# A nanobody against a Caenorhabditis elegans glutaredoxin domain

The surface this nanobody covers is a largely hydrophobic helix face, the loop that follows it, and a stretch near the target's N-terminus. The target is a glutaredoxin domain-containing protein from Caenorhabditis elegans. All structures and outcomes here come from model predictions, and none from experiment.

Target sequence: MGGVTSKVNVDVVQEQVKKDPVVMYTKTSCTFCNRAKDLFSDVRVAYKEVNLDTLKASQPDDYLGIVNGLVYTTRQTSVPQIFVCGRFIGGYTELDALRNSGHLFEAIAQCTGENSPKE

Starting nanobody: QVQLVESGGGLAKPGGSLRLSCVATGTTFDFSFLGWYRQAPGKDRELVAEIFLVDLTKYADSVKGRFTISRDDAKNAVYLQMSDLKSEDTAVYYCNILKFPGPDFDGPPSDYWGQGTRVTVSS

Predicted starting complex, target first:
Amino acid sequence: MGGVTSKVNVDVVQEQVKKDPVVMYTKTSCTFCNRAKDLFSDVRVAYKEVNLDTLKASQPDDYLGIVNGLVYTTRQTSVPQIFVCGRFIGGYTELDALRNSGHLFEAIAQCTGENSPKE
Amino acid sequence: QVQLVESGGGLAKPGGSLRLSCVATGTTFDFSFLGWYRQAPGKDRELVAEIFLVDLTKYADSVKGRFTISRDDAKNAVYLQMSDLKSEDTAVYYCNILKFPGPDFDGPPSDYWGQGTRVTVSS
């Protein structure tokens, strides 16, 4: 497993989570992923979805390195995994708490320069 | 049954060196963080060094350039080479393995800890 298990694309993950103000890693059969999507729709926040099942099927040569990079970054194997302005905030429970405390848009504004939601 | 057994602790003078060893039984190191943590009296346990999978390492700022983590899969062992020891390195050092079931997100990780080995650095 030397070459394959040493493939940890931390830089790819870091670049990916910084490309959009909100990035969410999901799987297809994921109830809490759907709840996070509903929350984002309700507050009119755009997000980039990275579905791990789709990634595995469409980019098999890249999948292991990206997943290893994600596990290295978050130390979790649950979904959804949500990043705001490149920072890991957690899953649905943490997103819901951030929305309810009134700090979600402040977090997004860190990288957009605005205090209002964008589509 | 997973067991982690640390050894190599003891008394050292400032500027000295120690090598900690941790031998694991009942598990392998694949898809794992292997780490050394320490806890000084009255303080929280803190990460000292870790290695993810084969060779991705991370160190606390306070030990960078002085400590080196390494692994030997044939011996199922992880090591901490400590050099240029300082009094603030005095602590109980714990071996840790955080093992994930695999890349398909098929369950929670397992968190294993050793009993600790004491390191005392005094003039």

Numbering runs sequentially along each chain and follows no antibody scheme. The binder's F33, F52 and F100 gather around the target's V71, while F105 reaches toward the target's L52, L70 and V79. Salt bridges join binder E50 to target R75 and binder D104 to target K56.

Each variant is compared with the parent, the best design so far. Edits are always in the binder, and the residues they touch belong to the target.

## The CDR3 tip and the N-terminal edge

The first edit is P103->G in CDR3, where proline packs against L64 and hydrogen-bonds to Y63 through its backbone. The variant ranks lower. Glycine keeps the hydrogen bond but gives up L64, and the binder's F105 slips off S78. The proline ring probably helps hold the loop in shape.

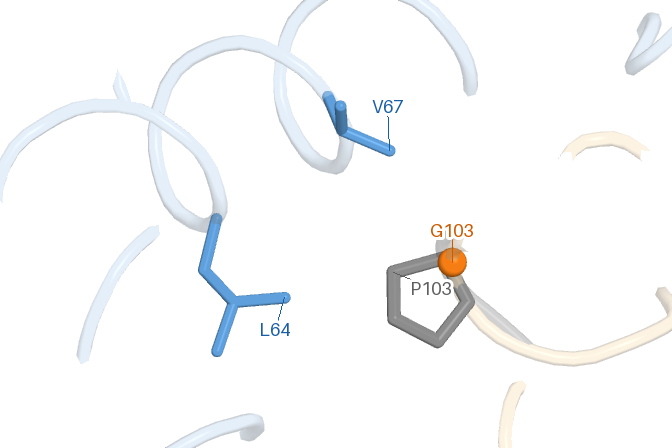
P103->G beside target L64 and V67, with the old side chain gray, the new one orange and target residues blue. Dashes in these pictures mark polar contacts in a single prediction; a bond that most other predictions lack is treated as absent in the text.

F31->H/L53->S changes a CDR1 phenylalanine that grazes N68 and a CDR2 leucine that rests on it. Computed binding goes down, and the model cannot place the binder with confidence. Trading hydrophobic side chains for polar ones may weaken this edge, but neither edit can be singled out.

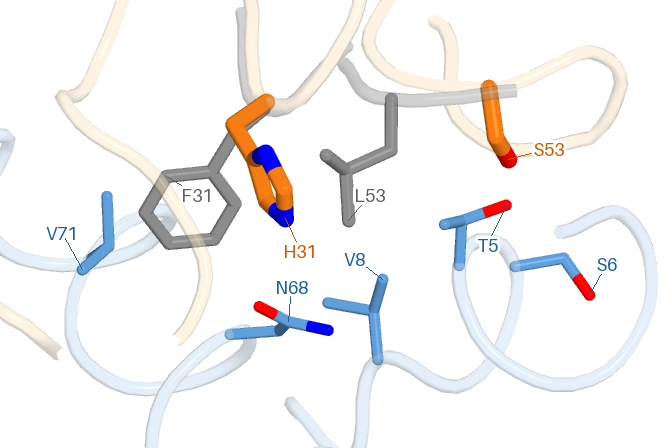
F31->H/L53->S laid onto the parent's pose, near target T5, S6, V8, N68 and V71.

V54->T puts a hydroxyl in place of a methyl on a CDR2 residue that packs against S6. The ranking is about the same, so the parent stays. Threonine makes no lasting contact and the binder's F105 loses S78, suggesting that neither contact matters much.

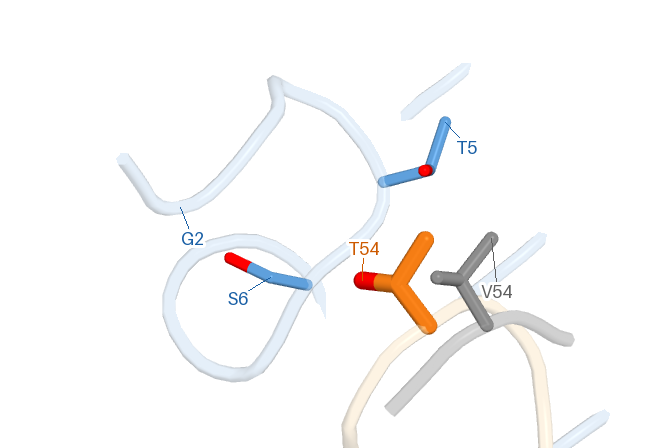
V54->T with target G2, T5 and S6.

## The helix face around V71

F105->Y adds a hydroxyl to the CDR3 ring that sits among L52, V67, L70, V71, T77, S78 and V79. Computed binding is essentially unchanged, and the edit is not kept. Tyrosine holds V67, V71 and T77, leaves the others, and packs on and hydrogen-bonds to N68. The binder's D106 gains a salt bridge to K27, while its P103 loses the bond to Y63. Gains and losses may roughly cancel.

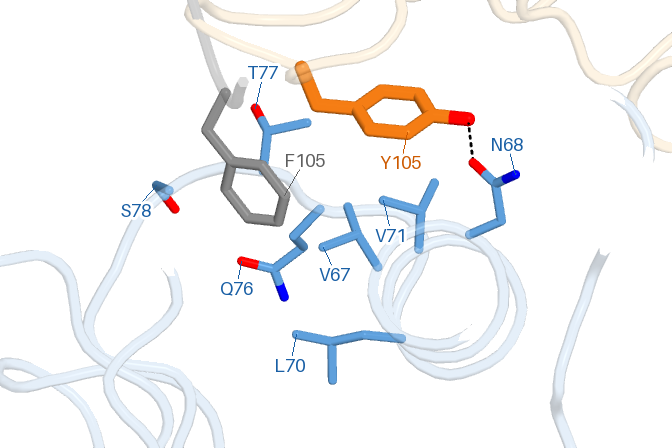
F105->Y among target V67, N68, L70, V71, Q76, T77 and S78.

F100->Y/S110->D alters two CDR3 positions: F100 lies against V71, R75, Q76 and T77, while S110 has no stable contact. This variant ranks higher and becomes the parent. Y100 keeps V71 and T77 and hydrogen-bonds to N68, whereas D110 stays off the target. Tyrosine plausibly suits a spot where hydrophobic and polar surface meet, but the credit belongs to the pair.

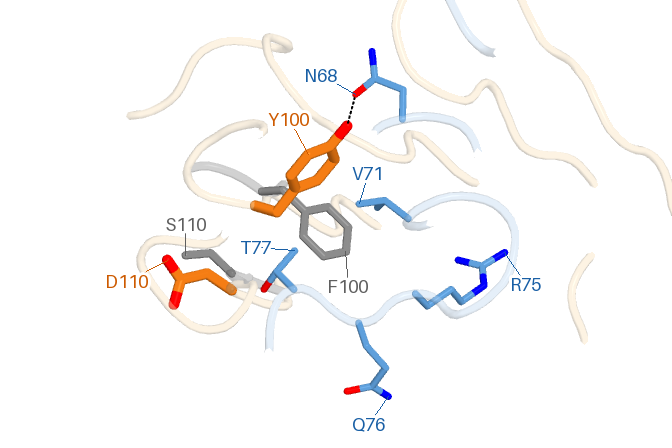
F100->Y/S110->D with target N68, V71, R75, Q76 and T77.

V54->L/L56->F enlarges two CDR2 residues, the valine against S6 and the leucine against V8 and Y72. Computed binding goes down sharply. F56 retains both partners and adds V10, while L54 finds no regular partner. The combined bulk may fit this edge poorly, despite the longer reach.

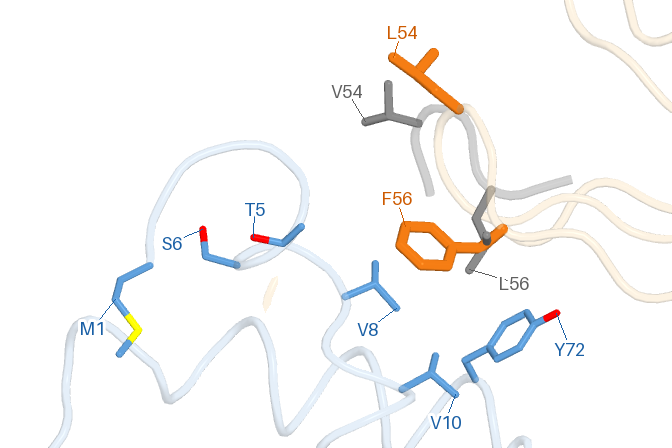
V54->L/L56->F near target M1, T5, S6, V8, V10 and Y72.

## Around the R75 to T77 loop

D106->N removes the charge from a CDR3 residue with no persistent target contact. The result ranks far worse, and no reliable pose emerges. Aspartate may support the loop's shape or be attracted to nearby K27, though the parent's contacts do not establish either.

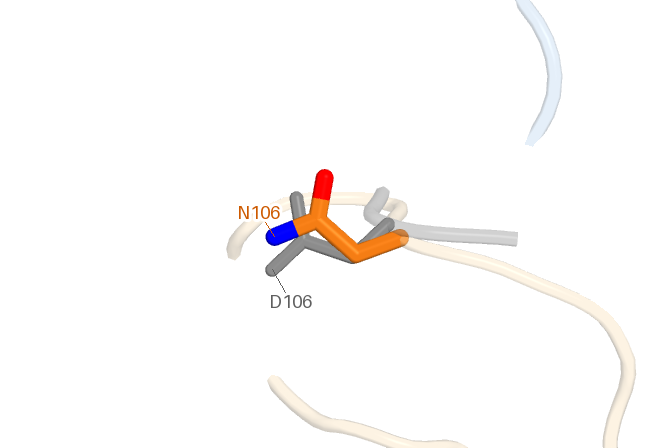
D106->N, with no target residue close enough to draw.

Next door, G107->L adds a side chain where the backbone hydrogen-bonds to T77. It ranks lower. The bond survives, but leucine gains no contact. This turn may need the backbone angles that glycine adopts easily.

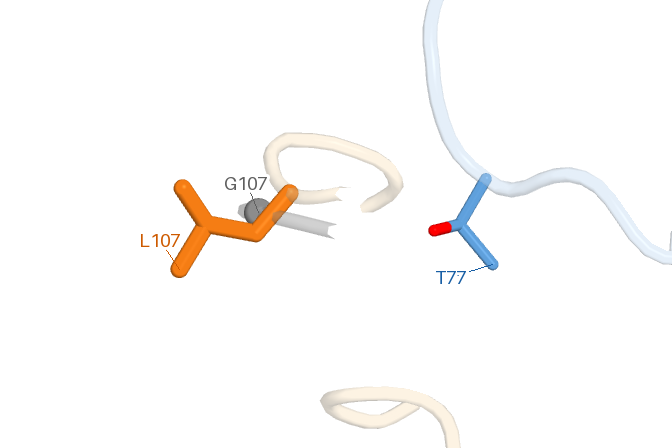
G107->L beside target T77.

## CDR1 and the flanks of CDR3

F29->L shrinks a CDR1 residue that has no steady hold on the target. Computed binding goes up, and the edit joins the parent. Leucine also stays clear of the target, and the binder's Y100 loses its hydrogen bond to N68. The contacts do not explain the gain, which might come from packing within the nanobody.

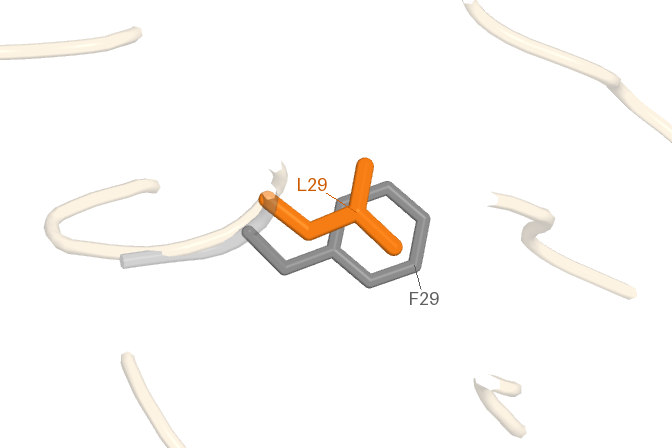
F29->L, with no target residue within drawing range.

P109->R replaces a CDR3 proline that brushes R75 and T77. The variant ranks much lower. Arginine hydrogen-bonds to the R75 backbone, the binder's Y100 regains N68, and its P101 packs on T77. These additions are probably outweighed by lost rigidity or by a positive charge placed beside R75.

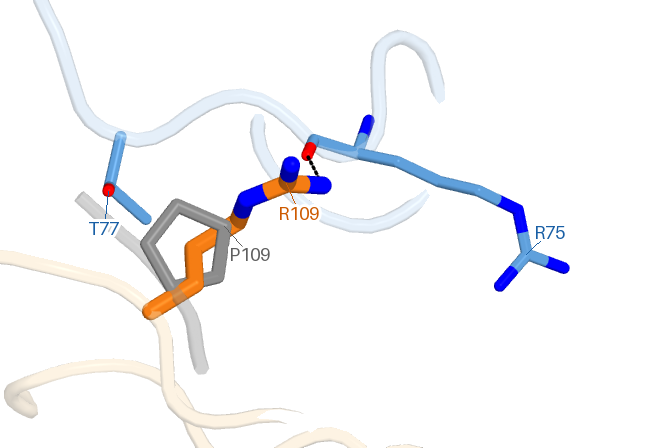
P109->R with target R75 and T77.

D106->N returns on the parent that now carries L29, again replacing an aspartate with no steady contact. Computed binding goes down. This time a pose forms, with asparagine just skimming T77. Losses on both parents suggest that the carboxylate matters even without a regular partner.

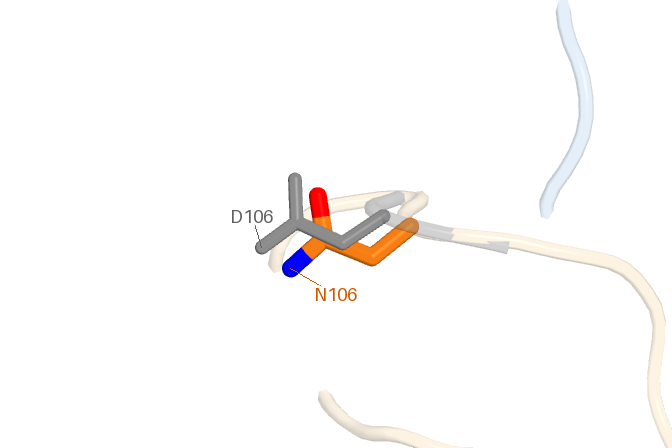
D106->N on the L29 parent, with no target residue near enough to show.

P101->A replaces another CDR3 proline, one in only glancing contact with T77. It ranks far lower, and the binder's placement becomes uncertain. So light a contact seems unlikely to account for this, and the ring more probably braces the loop.

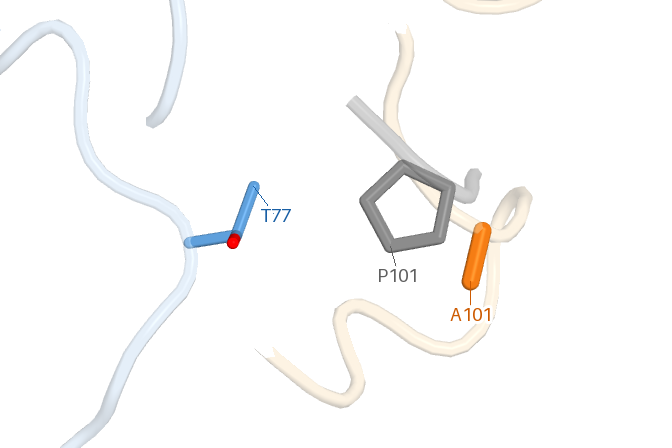
P101->A beside target T77.

L98->F enlarges a residue at the base of CDR3 that only just reaches R75. Computed binding goes down steeply. Phenylalanine packs on R75, the binder's Y100 bonds to N68, and its P103 meets V67. However, F105 loses L70 and G107 loses its bond to T77, as if the larger ring displaces the loop from its seat.

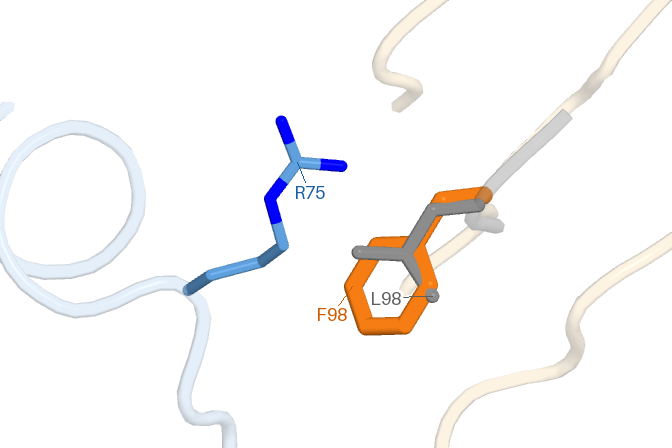
L98->F against target R75.

## The CDR3 tip and CDR2 along the helix

F105->Y is tried on the current parent, again changing the ring that spans the hydrophobic patch from L52 to V79. Here it ranks worse. Tyrosine makes the same shift toward N68, the binder's D106 again pairs with K27, and its Y100 bonds to the R75 backbone. Meanwhile P103 loses Y63 and L64, and D104 loses a backbone bond to K27. The hydroxyl seems to draw the ring out of its patch, a trade that breaks even on one parent and costs on another.

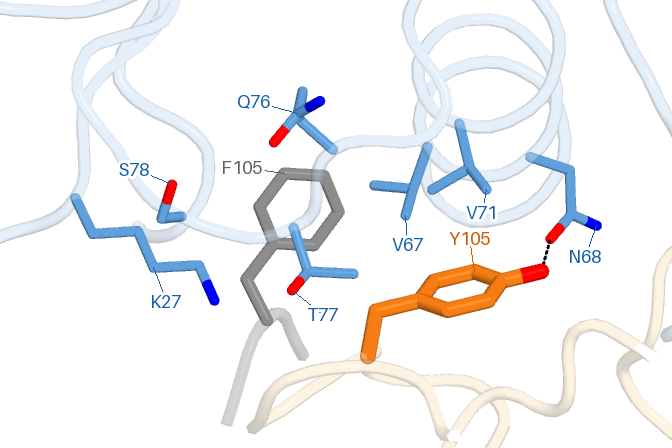
F105->Y with target K27, V67, N68, V71, Q76, T77 and S78.

G107->R puts a long, charged side chain on the glycine whose backbone bonds to T77. The parent ranks higher than this variant. That bond persists and the binder's Y100 regains N68, but arginine adds no contact of its own. Since leucine fares similarly, the position probably prefers no side chain.

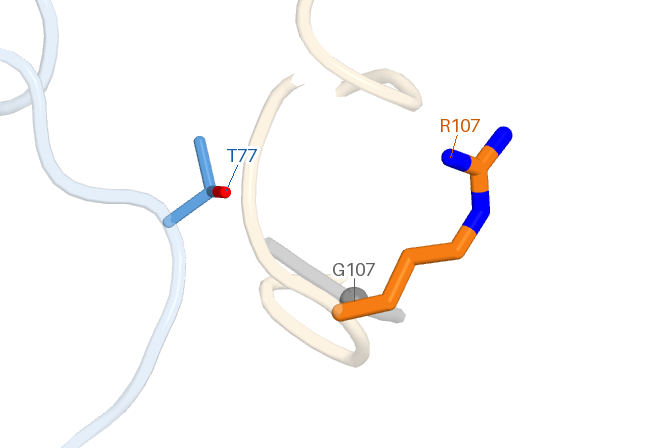
G107->R next to target T77.

P103->E swaps the proline touching Y63 and L64 for a flexible acid. Computed binding goes down. As with glycine, the Y63 bond remains and L64 is lost, although the binder's P101 now packs on T77. Both replacements lack the ring, which again points to a shaping role for proline.

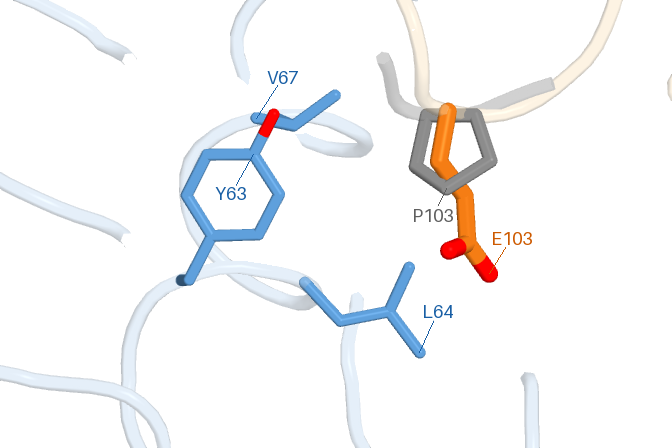
P103->E near target Y63, L64 and V67.

F52->Y adds a hydroxyl to the CDR2 ring lying against V8, N68, V71 and Y72. The variant ranks better and becomes the parent. Tyrosine leaves V8 but keeps the helix packing, and forms a hydrogen bond to N68 and a backbone hydrogen bond to S6. The binder's F31 settles on V67 and N68 and its L53 on S6, while L56 loses V8, P103 loses L64 and F105 loses V71. The likely benefit is polar anchoring added without giving up the ring's place on the helix.

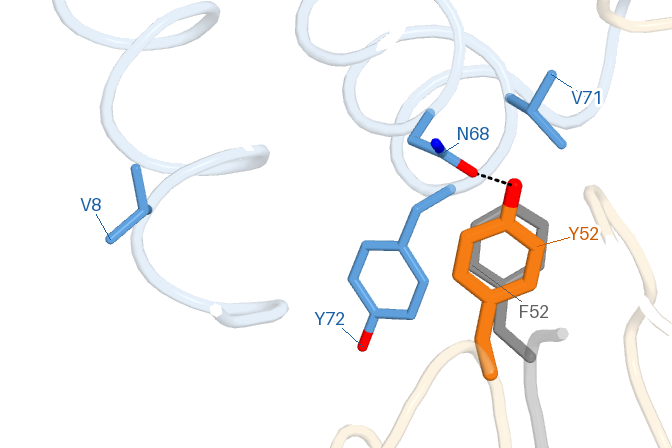
F52->Y with target V8, N68, V71 and Y72.

## The whole interface

The best design carries F29->L/F52->Y/F100->Y/S110->D. It ranks far higher than the starting nanobody, and its interface is predicted with confidence.

Its sequence: QVQLVESGGGLAKPGGSLRLSCVATGTTLDFSFLGWYRQAPGKDRELVAEIYLVDLTKYADSVKGRFTISRDDAKNAVYLQMSDLKSEDTAVYYCNILKYPGPDFDGPPDDYWGQGTRVTVSS

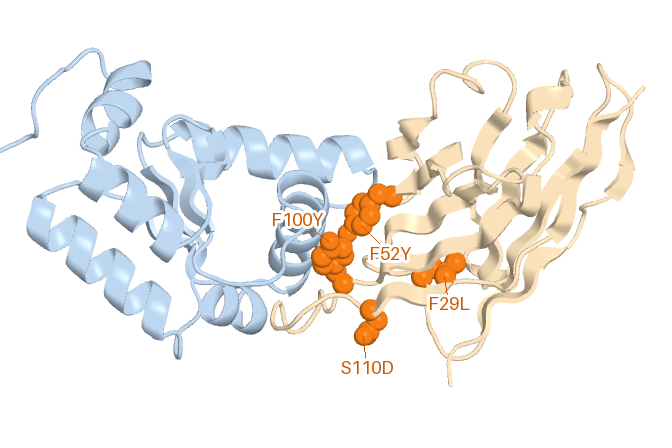
The whole final complex, with the target pale blue, the binder pale orange and the changed side chains as orange spheres.

The predictions favor aromatic side chains over the target's V71, Y72 and R75, supplied by binder positions 33, 52 and 100. Tyrosine suits 52, where it can bond to N68, and is favored at 100 together with D110. Phenylalanine is the safer choice at 105, facing the target's L52, V67, L70 and V79. The binder's E50 and D104 meet the target's R75 and K56 with negative charge, though neither is tested by an edit.

The models also favor preserving the CDR3 residues that probably set its shape: prolines at 101, 103 and 109, aspartate at 106 and glycine at 107. Away from the target, leucine is preferred to phenylalanine at 29. They disfavor a bulky ring at 98, enlarging 54 and 56 together, and making 31 and 53 polar together. On this surface, an extra contact is not enough to raise computed binding, and additions that appear to disturb CDR3 are best avoided.